# Side-chain swaps in a nanobody against a bacterial four helix bundle protein

The starting design is a nanobody modelled against a bacterial four helix bundle protein, where it sits mainly on helices. Every structure here is predicted, and every verdict on binding comes from computation rather than measurement.

Target: MAIRSIHDLEVYRLAYSLAMKIFKCTTRFPKDEIYSLTDQIRRSSRSVAINIREGYAKRRYENVFIRHLNDAFGSAEETRGWLSFALDCGYLDKDFCAHLDQEYDQLNAKFYRLMNNWKSIDA

Starting nanobody: QLQLVESGGGLVQAGGSMRLSCAASGTFDIDVMGWHRQAPGKQRELVAKIGDFGTFYDDSVKGRFTISRDNTKNTVYLQMNSLKVEDTAVYYCAAVLSYDLNLAYWGQGTQVTVSS

Modelled complex:
Amino acid sequence: MAIRSIHDLEVYRLAYSLAMKIFKCTTRFPKDEIYSLTDQIRRSSRSVAINIREGYAKRRYENVFIRHLNDAFGSAEETRGWLSFALDCGYLDKDFCAHLDQEYDQLNAKFYRLMNNWKSIDA
Amino acid sequence: QLQLVESGGGLVQAGGSMRLSCAASGTFDIDVMGWHRQAPGKQRELVAKIGDFGTFYDDSVKGRFTISRDNTKNTVYLQMNSLKVEDTAVYYCAAVLSYDLNLAYWGQGTQVTVSS
Repeated sequence: MAIRSIHDLEVYRLAYSLAMKIFKCTTRFPKDEIYSLTDQIRRSSRSVAINIREGYAKRRYENVFIRHLNDAFGSAEETRGWLSFALDCGYLDKDFCAHLDQEYDQLNAKFYRLMNNWKSIDA
Repeated sequence: QLQLVESGGGLVQAGGSMRLSCAASGTFDIDVMGWHRQAPGKQRELVAKIGDFGTFYDDSVKGRFTISRDNTKNTVYLQMNSLKVEDTAVYYCAAVLSYDLNLAYWGQGTQVTVSS
């Protein structure tokens, strides 16, 4: 008998990996940002993974798990916003930032498909 | 392309049990599978669905029906217990592929008849 766990979910693995990339790339941000941009981007990037984990734990309640997936989508978009600031402040290499932004865009496409496909079978 | 083949239907007495199976042909990335039913003279209704995050059951079948899916995600089952005459319907398997947004694929249906 196969036992499903949160680690079997591709979106969780991707969100967790991206949060770790954000952690690593922000270690060299100016100390003046510790309680601002660095704090905010680390919080939002981690929130993507944590919302997926919360939604998975509560998945027997359909509206609850869909809400958490939507919140994860929102946190990913917030992280893309902070990446834009980090780029324009000169804290990140342009090509590296574009790569991270693309990974978050792809992750959000997966969230959209998951939420949409779950609803579309109802029809 | 994607073909869904239902099996397991037939005639059963009220209070009895039946297990439906639905197998998808080919190597497709299937995200959600489910069962609908259509009783004579009524609109088709969702009975149960299953995806990576969980399951859903219509209130009329909660506690009596169980949906499950094999490890390949290509086969879905509906275990129907404590069957009632009002469960009599054609049961349709449905699937949604990960990459085909808003497209559901349907089987031919299998008749379930519950006699009193």

Numbering is sequential along each chain. In CDR2, binder Phe53 nestles among target Leu9, Tyr56, Phe65, Leu69 and Leu114, while binder Lys49 forms salt bridges with target Glu62 and Asp122. Binder Val32 in CDR1 and Val96 in CDR3 rest against target Asn117 and Ile121. Each round alters the incumbent, the best nanobody so far.

## Round 1: aspartate 31 to asparagine, glycine 34 to lysine

In CDR1, Asp31 hydrogen-bonds to target Asn117, and Gly34 grazes target Ile121. What happens when both change?

Result: The variant greatly underperforms the start in silico and has no reliable pose. A long lysine may not fit in glycine's place, though neither swap is isolated.

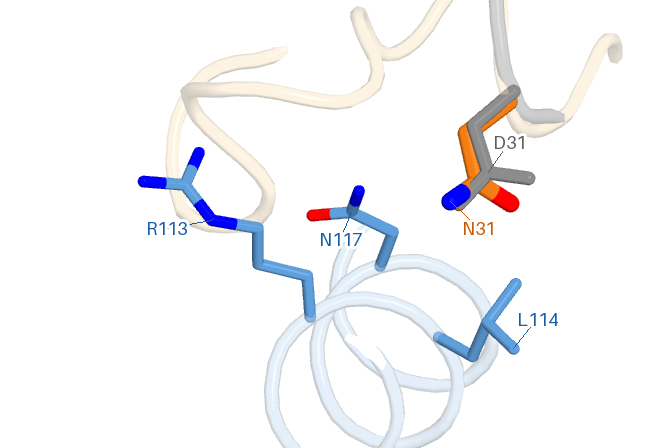
Aspartate 31 to asparagine, overlaid on the earlier pose, with the old side chain gray, the new one orange and target Arg113, Leu114 and Asn117 blue. Dashes in these pictures mark polar contacts in a single prediction; some don't hold up in repeat predictions, and the text doesn't count them.

## Round 2: glycine 54 to alanine

Gly54 in CDR2 scarcely reaches target Arg59 and Trp118. Does a methyl group matter?

Result: Alanine outperforms glycine in silico, giving a new incumbent. It packs against target Arg59, Phe65 and Trp118, probably filling a small hollow. Elsewhere, contacts with target Arg4 and Tyr112 disappear, including a like-charge approach by binder Lys73.

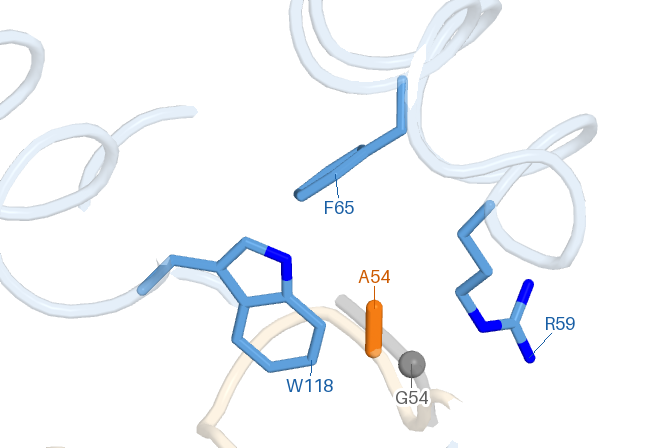
Glycine 54 to alanine, with target Arg59, Phe65 and Trp118.

## Round 3: aspartate 31 to alanine

What follows from removing Asp31's hydrogen bond to target Asn117?

Result: The variant roughly matches the incumbent, which stays. Ala31 still touches that asparagine, suggesting the bond is dispensable.

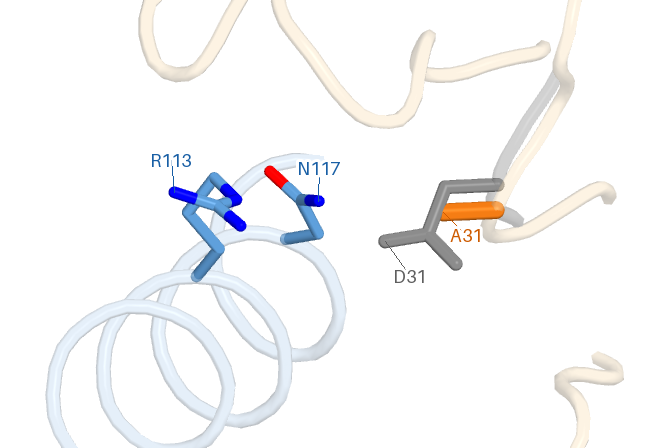
Aspartate 31 to alanine, beside target Arg113 and Asn117.

## Round 4: aspartate 31 to serine, phenylalanine 56 to lysine

Asp31 bonds to target Asn117, while Phe56 in CDR2 lies against target Glu62 and Trp118. How do serine and lysine compare?

Result: Together they outperform the incumbent in silico and are carried forward. Both preserve the old contacts, and Lys56 adds a salt bridge to target Glu62. That charge pairing is a plausible cause, but the credit cannot be divided.

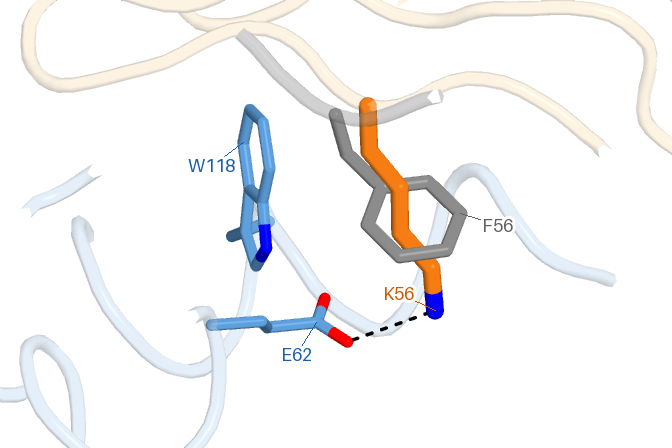
Phenylalanine 56 to lysine, with target Glu62 and Trp118.

## Round 5: serine 31 to arginine, glycine 51 to alanine

Ser31 hydrogen-bonds to target Asn117, and Gly51 in CDR2 brushes target Trp118. What does enlarging both do?

Result: In silico, the pair underperforms. Arg31 loses the bond, Ala51 presses on target Trp118, and binder Phe53 trades target Leu69 for Trp118. A shifted aromatic ring may be the cost.

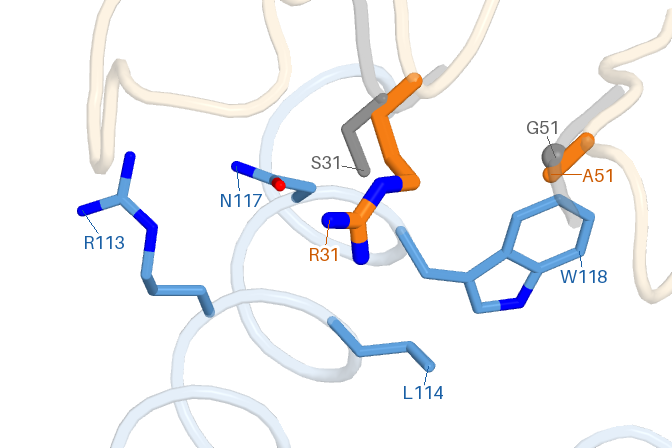
Serine 31 to arginine and glycine 51 to alanine, near target Asn117 and Trp118.

## Round 6: lysine 49 to methionine, valine 96 to threonine

Lys49 pairs with target Glu62 and Asp122 and bonds to the backbone of target Trp118. Val96 touches target Asn117 and Ile121. Can similar shapes with different polarity serve?

Result: This design underperforms by a wide margin in silico, with no dependable placement. Methionine cannot form salt bridges, and threonine brings a hydroxyl to a partly oily contact; either could be responsible.

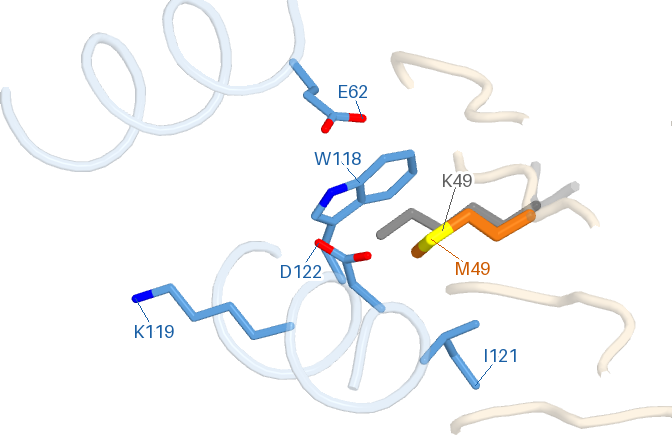
Lysine 49 to methionine, with target Glu62, Trp118 and Asp122.

## Round 7: valine 96 to isoleucine

Val96 leans on target Asn117 and Ile121. What does an extra carbon bring?

Result: The computed outcome is about level, so valine stays. Ile96 also reaches target Ser120, but binder Ser31 and Ser98 lose their hydrogen bonds to target Asn117, perhaps cancelling the gain.

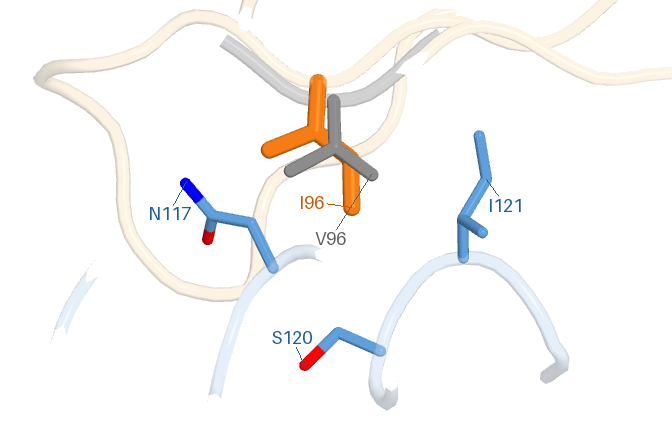
Valine 96 to isoleucine, with target Asn117, Ser120 and Ile121.

## Round 8: valine 96 to alanine, serine 98 to alanine

In CDR3, Val96 covers target Asn117 and Ile121, and Ser98's backbone bonds to that asparagine. What if both shrink?

Result: The variant heavily underperforms in silico. Ala98 keeps the backbone bond, but Ala96 loses target Ile121 and binder Ser31 loses its hydrogen bond. Missing hydrophobic contact likely contributes.

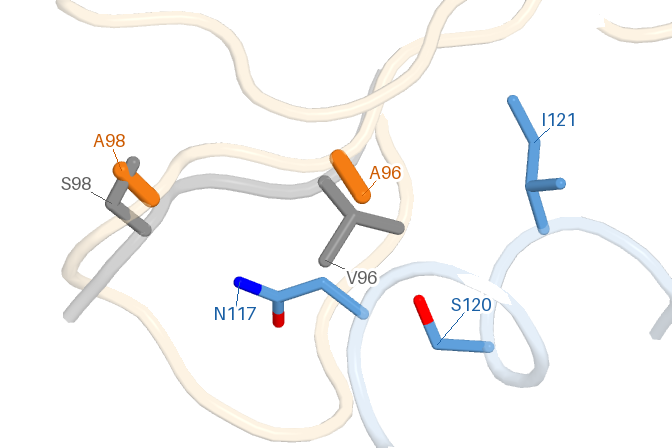
Valine 96 and serine 98 to alanine, near target Asn117, Ser120 and Ile121.

## Round 9: phenylalanine 53 to tyrosine, valine 96 to leucine

Phe53 occupies a pocket that includes target Leu9, Ile52 and Phe65, while Val96 meets target Asn117 and Ile121. How do slightly larger relatives fare?

Result: They underperform severely in silico, and no trustworthy pose emerges. Burying tyrosine's hydroxyl may be costly, or leucine's branching may fit poorly.

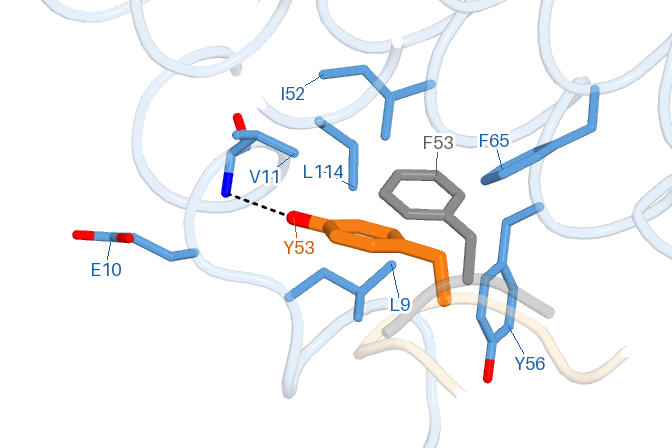
Phenylalanine 53 to tyrosine, among target Leu9, Ile52, Tyr56 and Phe65.

## Round 10: leucine 97 to glutamine, serine 98 to isoleucine

Both CDR3 residues bond to target Asn117 through their backbones. Do their side chains matter?

Result: The double swap underperforms in silico. Ile98 retains its bond, but Gln97 only skims the asparagine, and binder Leu101 leaves target Arg113. These side chains may help shape the loop.

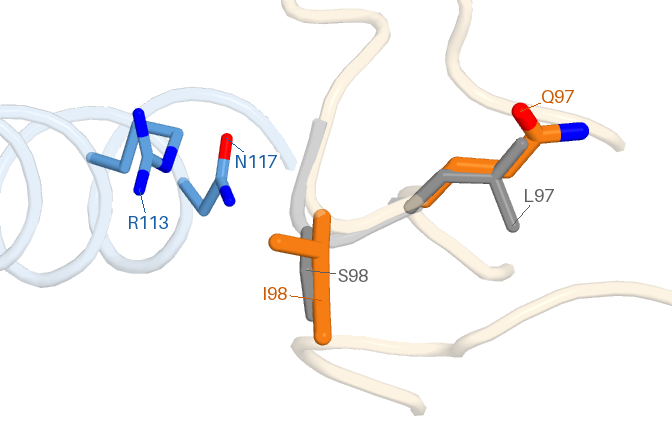
Leucine 97 to glutamine and serine 98 to isoleucine, with target Arg113 and Asn117.

## Round 11: serine 31 to glutamate, tyrosine 99 to arginine

Ser31 bonds to target Asn117, and Tyr99 in CDR3 rests on target Arg113. What do charged replacements do?

Result: The design about ties in silico and is not kept. Glu31 maintains the bond, while Arg99 finds no lasting partner, so the tyrosine contact appears nonessential.

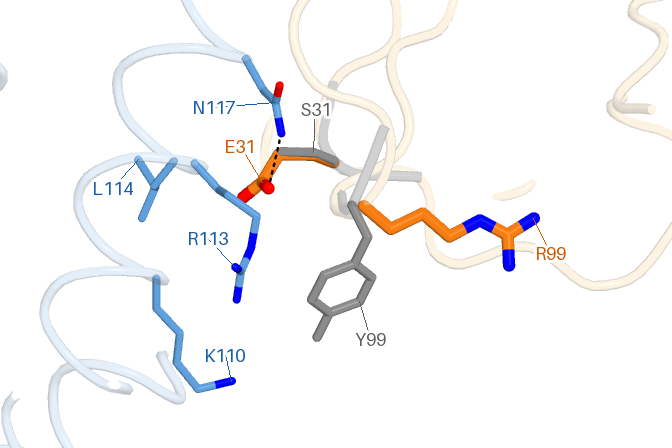
Serine 31 to glutamate and tyrosine 99 to arginine, near target Lys110, Arg113 and Asn117.

## Round 12: glycine 51 to alanine, serine 98 to alanine

Gly51 lightly touches target Trp118, and Ser98's backbone bonds to target Asn117. Does alanine suit these sites?

Result: Against the incumbent, this pair underperforms in silico. The backbone bond survives, Ala51 meets target Trp118, and binder Phe53 again exchanges target Leu69 for Trp118. The echo of round 5 points toward position 51 without isolating it.

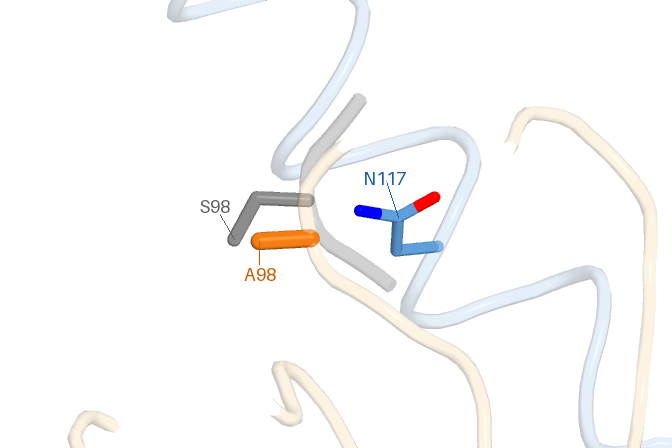
Serine 98 to alanine, beside target Asn117.

## Round 13: alanine 54 to glycine, valine 96 to leucine

Ala54 contacts target Arg59, Phe65 and Trp118; Val96 contacts target Asn117 and Ile121. What if one shrinks as the other grows?

Result: The combination underperforms sharply in silico and cannot be placed with confidence. Since the start has a pose with Gly54, leucine may add to the cost of the missing methyl.

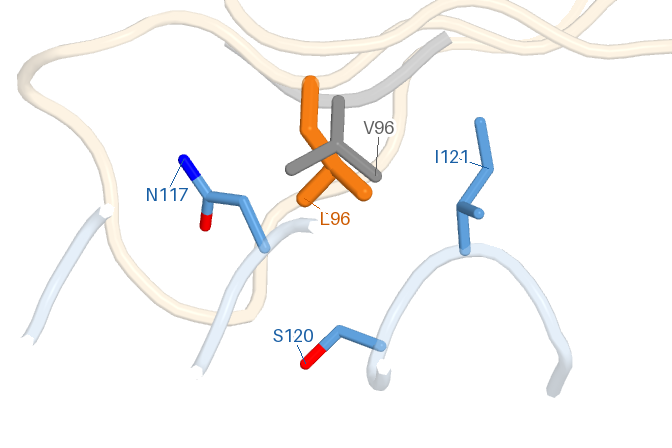
Valine 96 to leucine, with target Asn117, Ser120 and Ile121.

## Round 14: alanine 54 to valine

Ala54 sits against target Arg59, Phe65 and Trp118. How does a bigger hydrophobic group do?

Result: Valine greatly underperforms alanine in silico, leaving the pose uncertain. The hollow is probably too tight for it.

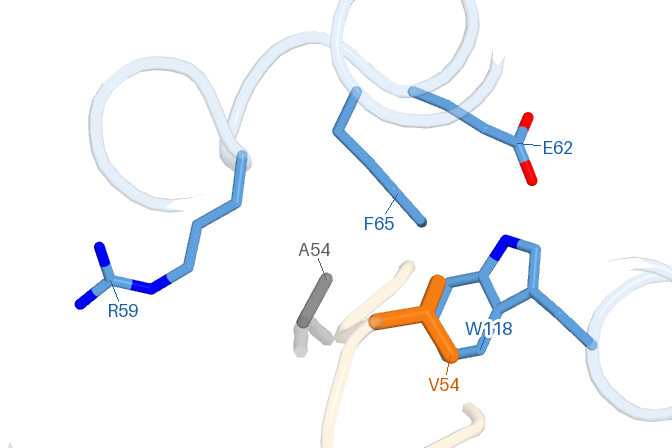
Alanine 54 to valine, overlaid on the earlier pose, with target Arg59, Phe65 and Trp118.

## Round 15: valine 32 to leucine

Val32 lies against target Asn117, Trp118 and Ile121. Is leucine interchangeable with it?

Result: In silico the swap underperforms by far, with no convincing pose. Both residues are nonpolar, so size or shape is the likely problem.

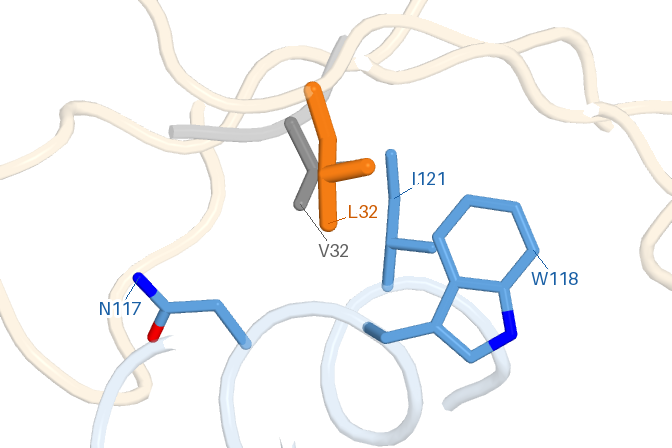
Valine 32 to leucine, with target Asn117, Trp118 and Ile121.

## Round 16: valine 32 to asparagine, lysine 56 to tyrosine

Val32 touches target Asn117, Trp118 and Ile121, and Lys56 pairs with target Glu62. What do an amide and a ring offer?

Result: They markedly underperform in silico, and placement is unreliable. Polarity on a hydrophobic patch, removal of the positive charge, or both could explain the large drop.

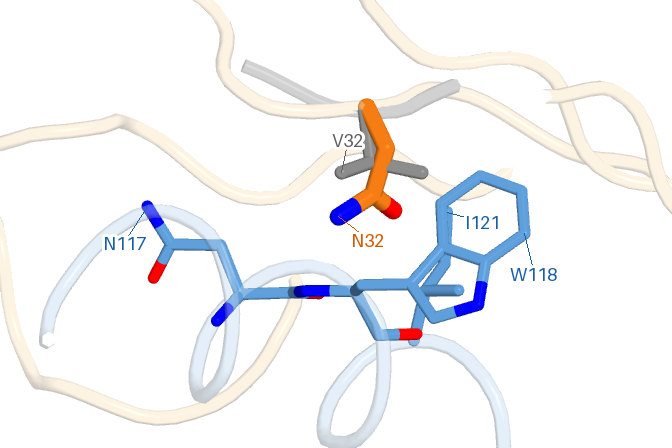
Valine 32 to asparagine, overlaid on the earlier pose, with target Asn117, Trp118 and Ile121.

## Round 17: alanine 54 to glutamine

How does a flexible, polar side chain fare where Ala54 meets target Arg59, Phe65 and Trp118?

Result: Glutamine underperforms heavily in silico. It touches the same residues, so the contacts do not explain this; crowding would fit both this result and valine's.

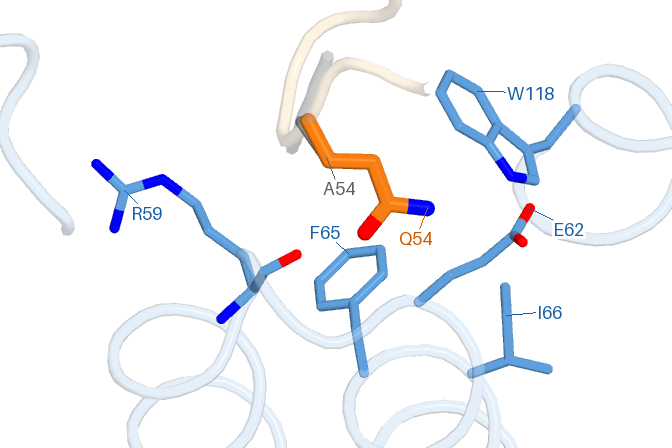
Alanine 54 to glutamine, among target Arg59, Phe65 and Trp118.

## Round 18: aspartate 52 to glutamate, alanine 104 to valine

Asp52 in CDR2 just reaches target Leu9, and Ala104 in CDR3 has no consistent target contact. What does added bulk do?

Result: The pair outperforms in silico and becomes the incumbent. Glu52 packs against target Leu9, while Val104 grazes target Ser120, Ile121 and Ala123. Extra reach at either site may be the reason.

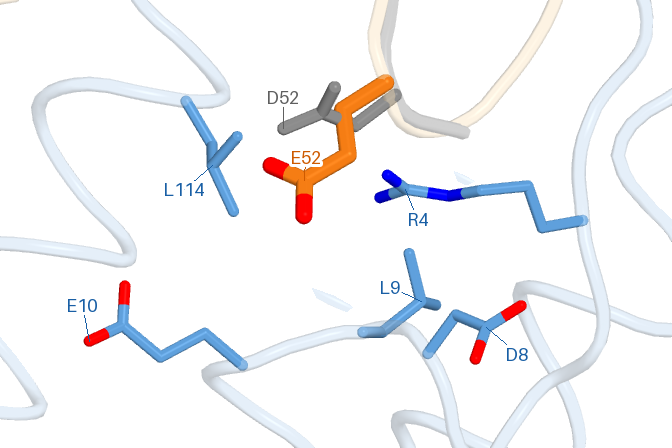
Aspartate 52 to glutamate, near target Arg4, Asp8 and Leu9.

## Round 19: valine 32 to leucine

Val32 still contacts target Asn117, Trp118 and Ile121. How does leucine behave in the new incumbent?

Result: Again it greatly underperforms in silico. Leu32 keeps target Trp118 and Ile121 but loses Asn117, and binder Ser98's backbone bond disappears. The larger side chain may push its neighbours off the helix.

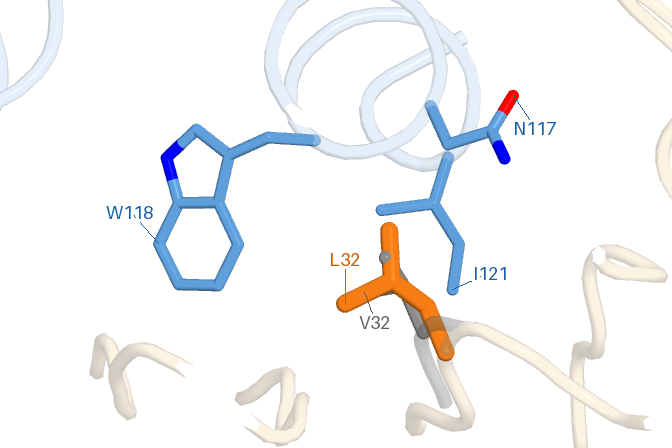
Valine 32 to leucine, beside target Asn117, Trp118 and Ile121.

## Which design ranks highest?

The round 18 design, carrying Ser31, Glu52, Ala54, Lys56 and Val104, far outperforms the start in silico. Its predicted interface is moderately confident.

Final nanobody: QLQLVESGGGLVQAGGSMRLSCAASGTFDISVMGWHRQAPGKQRELVAKIGEFATKYDDSVKGRFTISRDNTKNTVYLQMNSLKVEDTAVYYCAAVLSYDLNLVYWGQGTQVTVSS

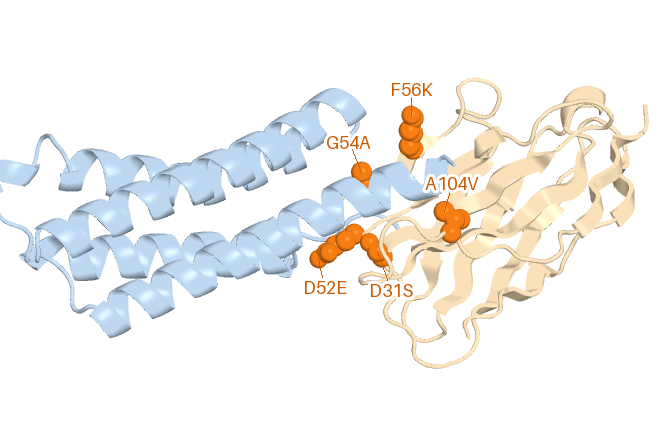
The final complex, with the target pale blue, the binder pale orange and side chains that differ from the start as orange spheres.

## What does this target want from a binder?

The predictions favor closely fitted hydrophobic groups: binder Phe53 in the pocket around target Leu9, Phe65 and Leu69, and binder Val32 and Val96 against target Asn117 and Ile121, with isoleucine tolerated at 96. Beside target Trp118, they favor alanine at binder position 54 over glycine, valine or glutamine.

On the less direct evidence of paired swaps, they also favor binder lysines at 49 and 56 facing the target's acidic residues, glycine at 51, glutamate at 52 together with valine at 104, and a CDR3 backbone that hydrogen-bonds to target Asn117. Binder position 31 accepts several small or acidic residues.

The clearest things to avoid are leucine at 32 and bulk at 54. Lysine at 34, tyrosine at 53, asparagine at 32, and alanine, threonine or leucine at 96 are also suspect, though each appears only alongside another swap.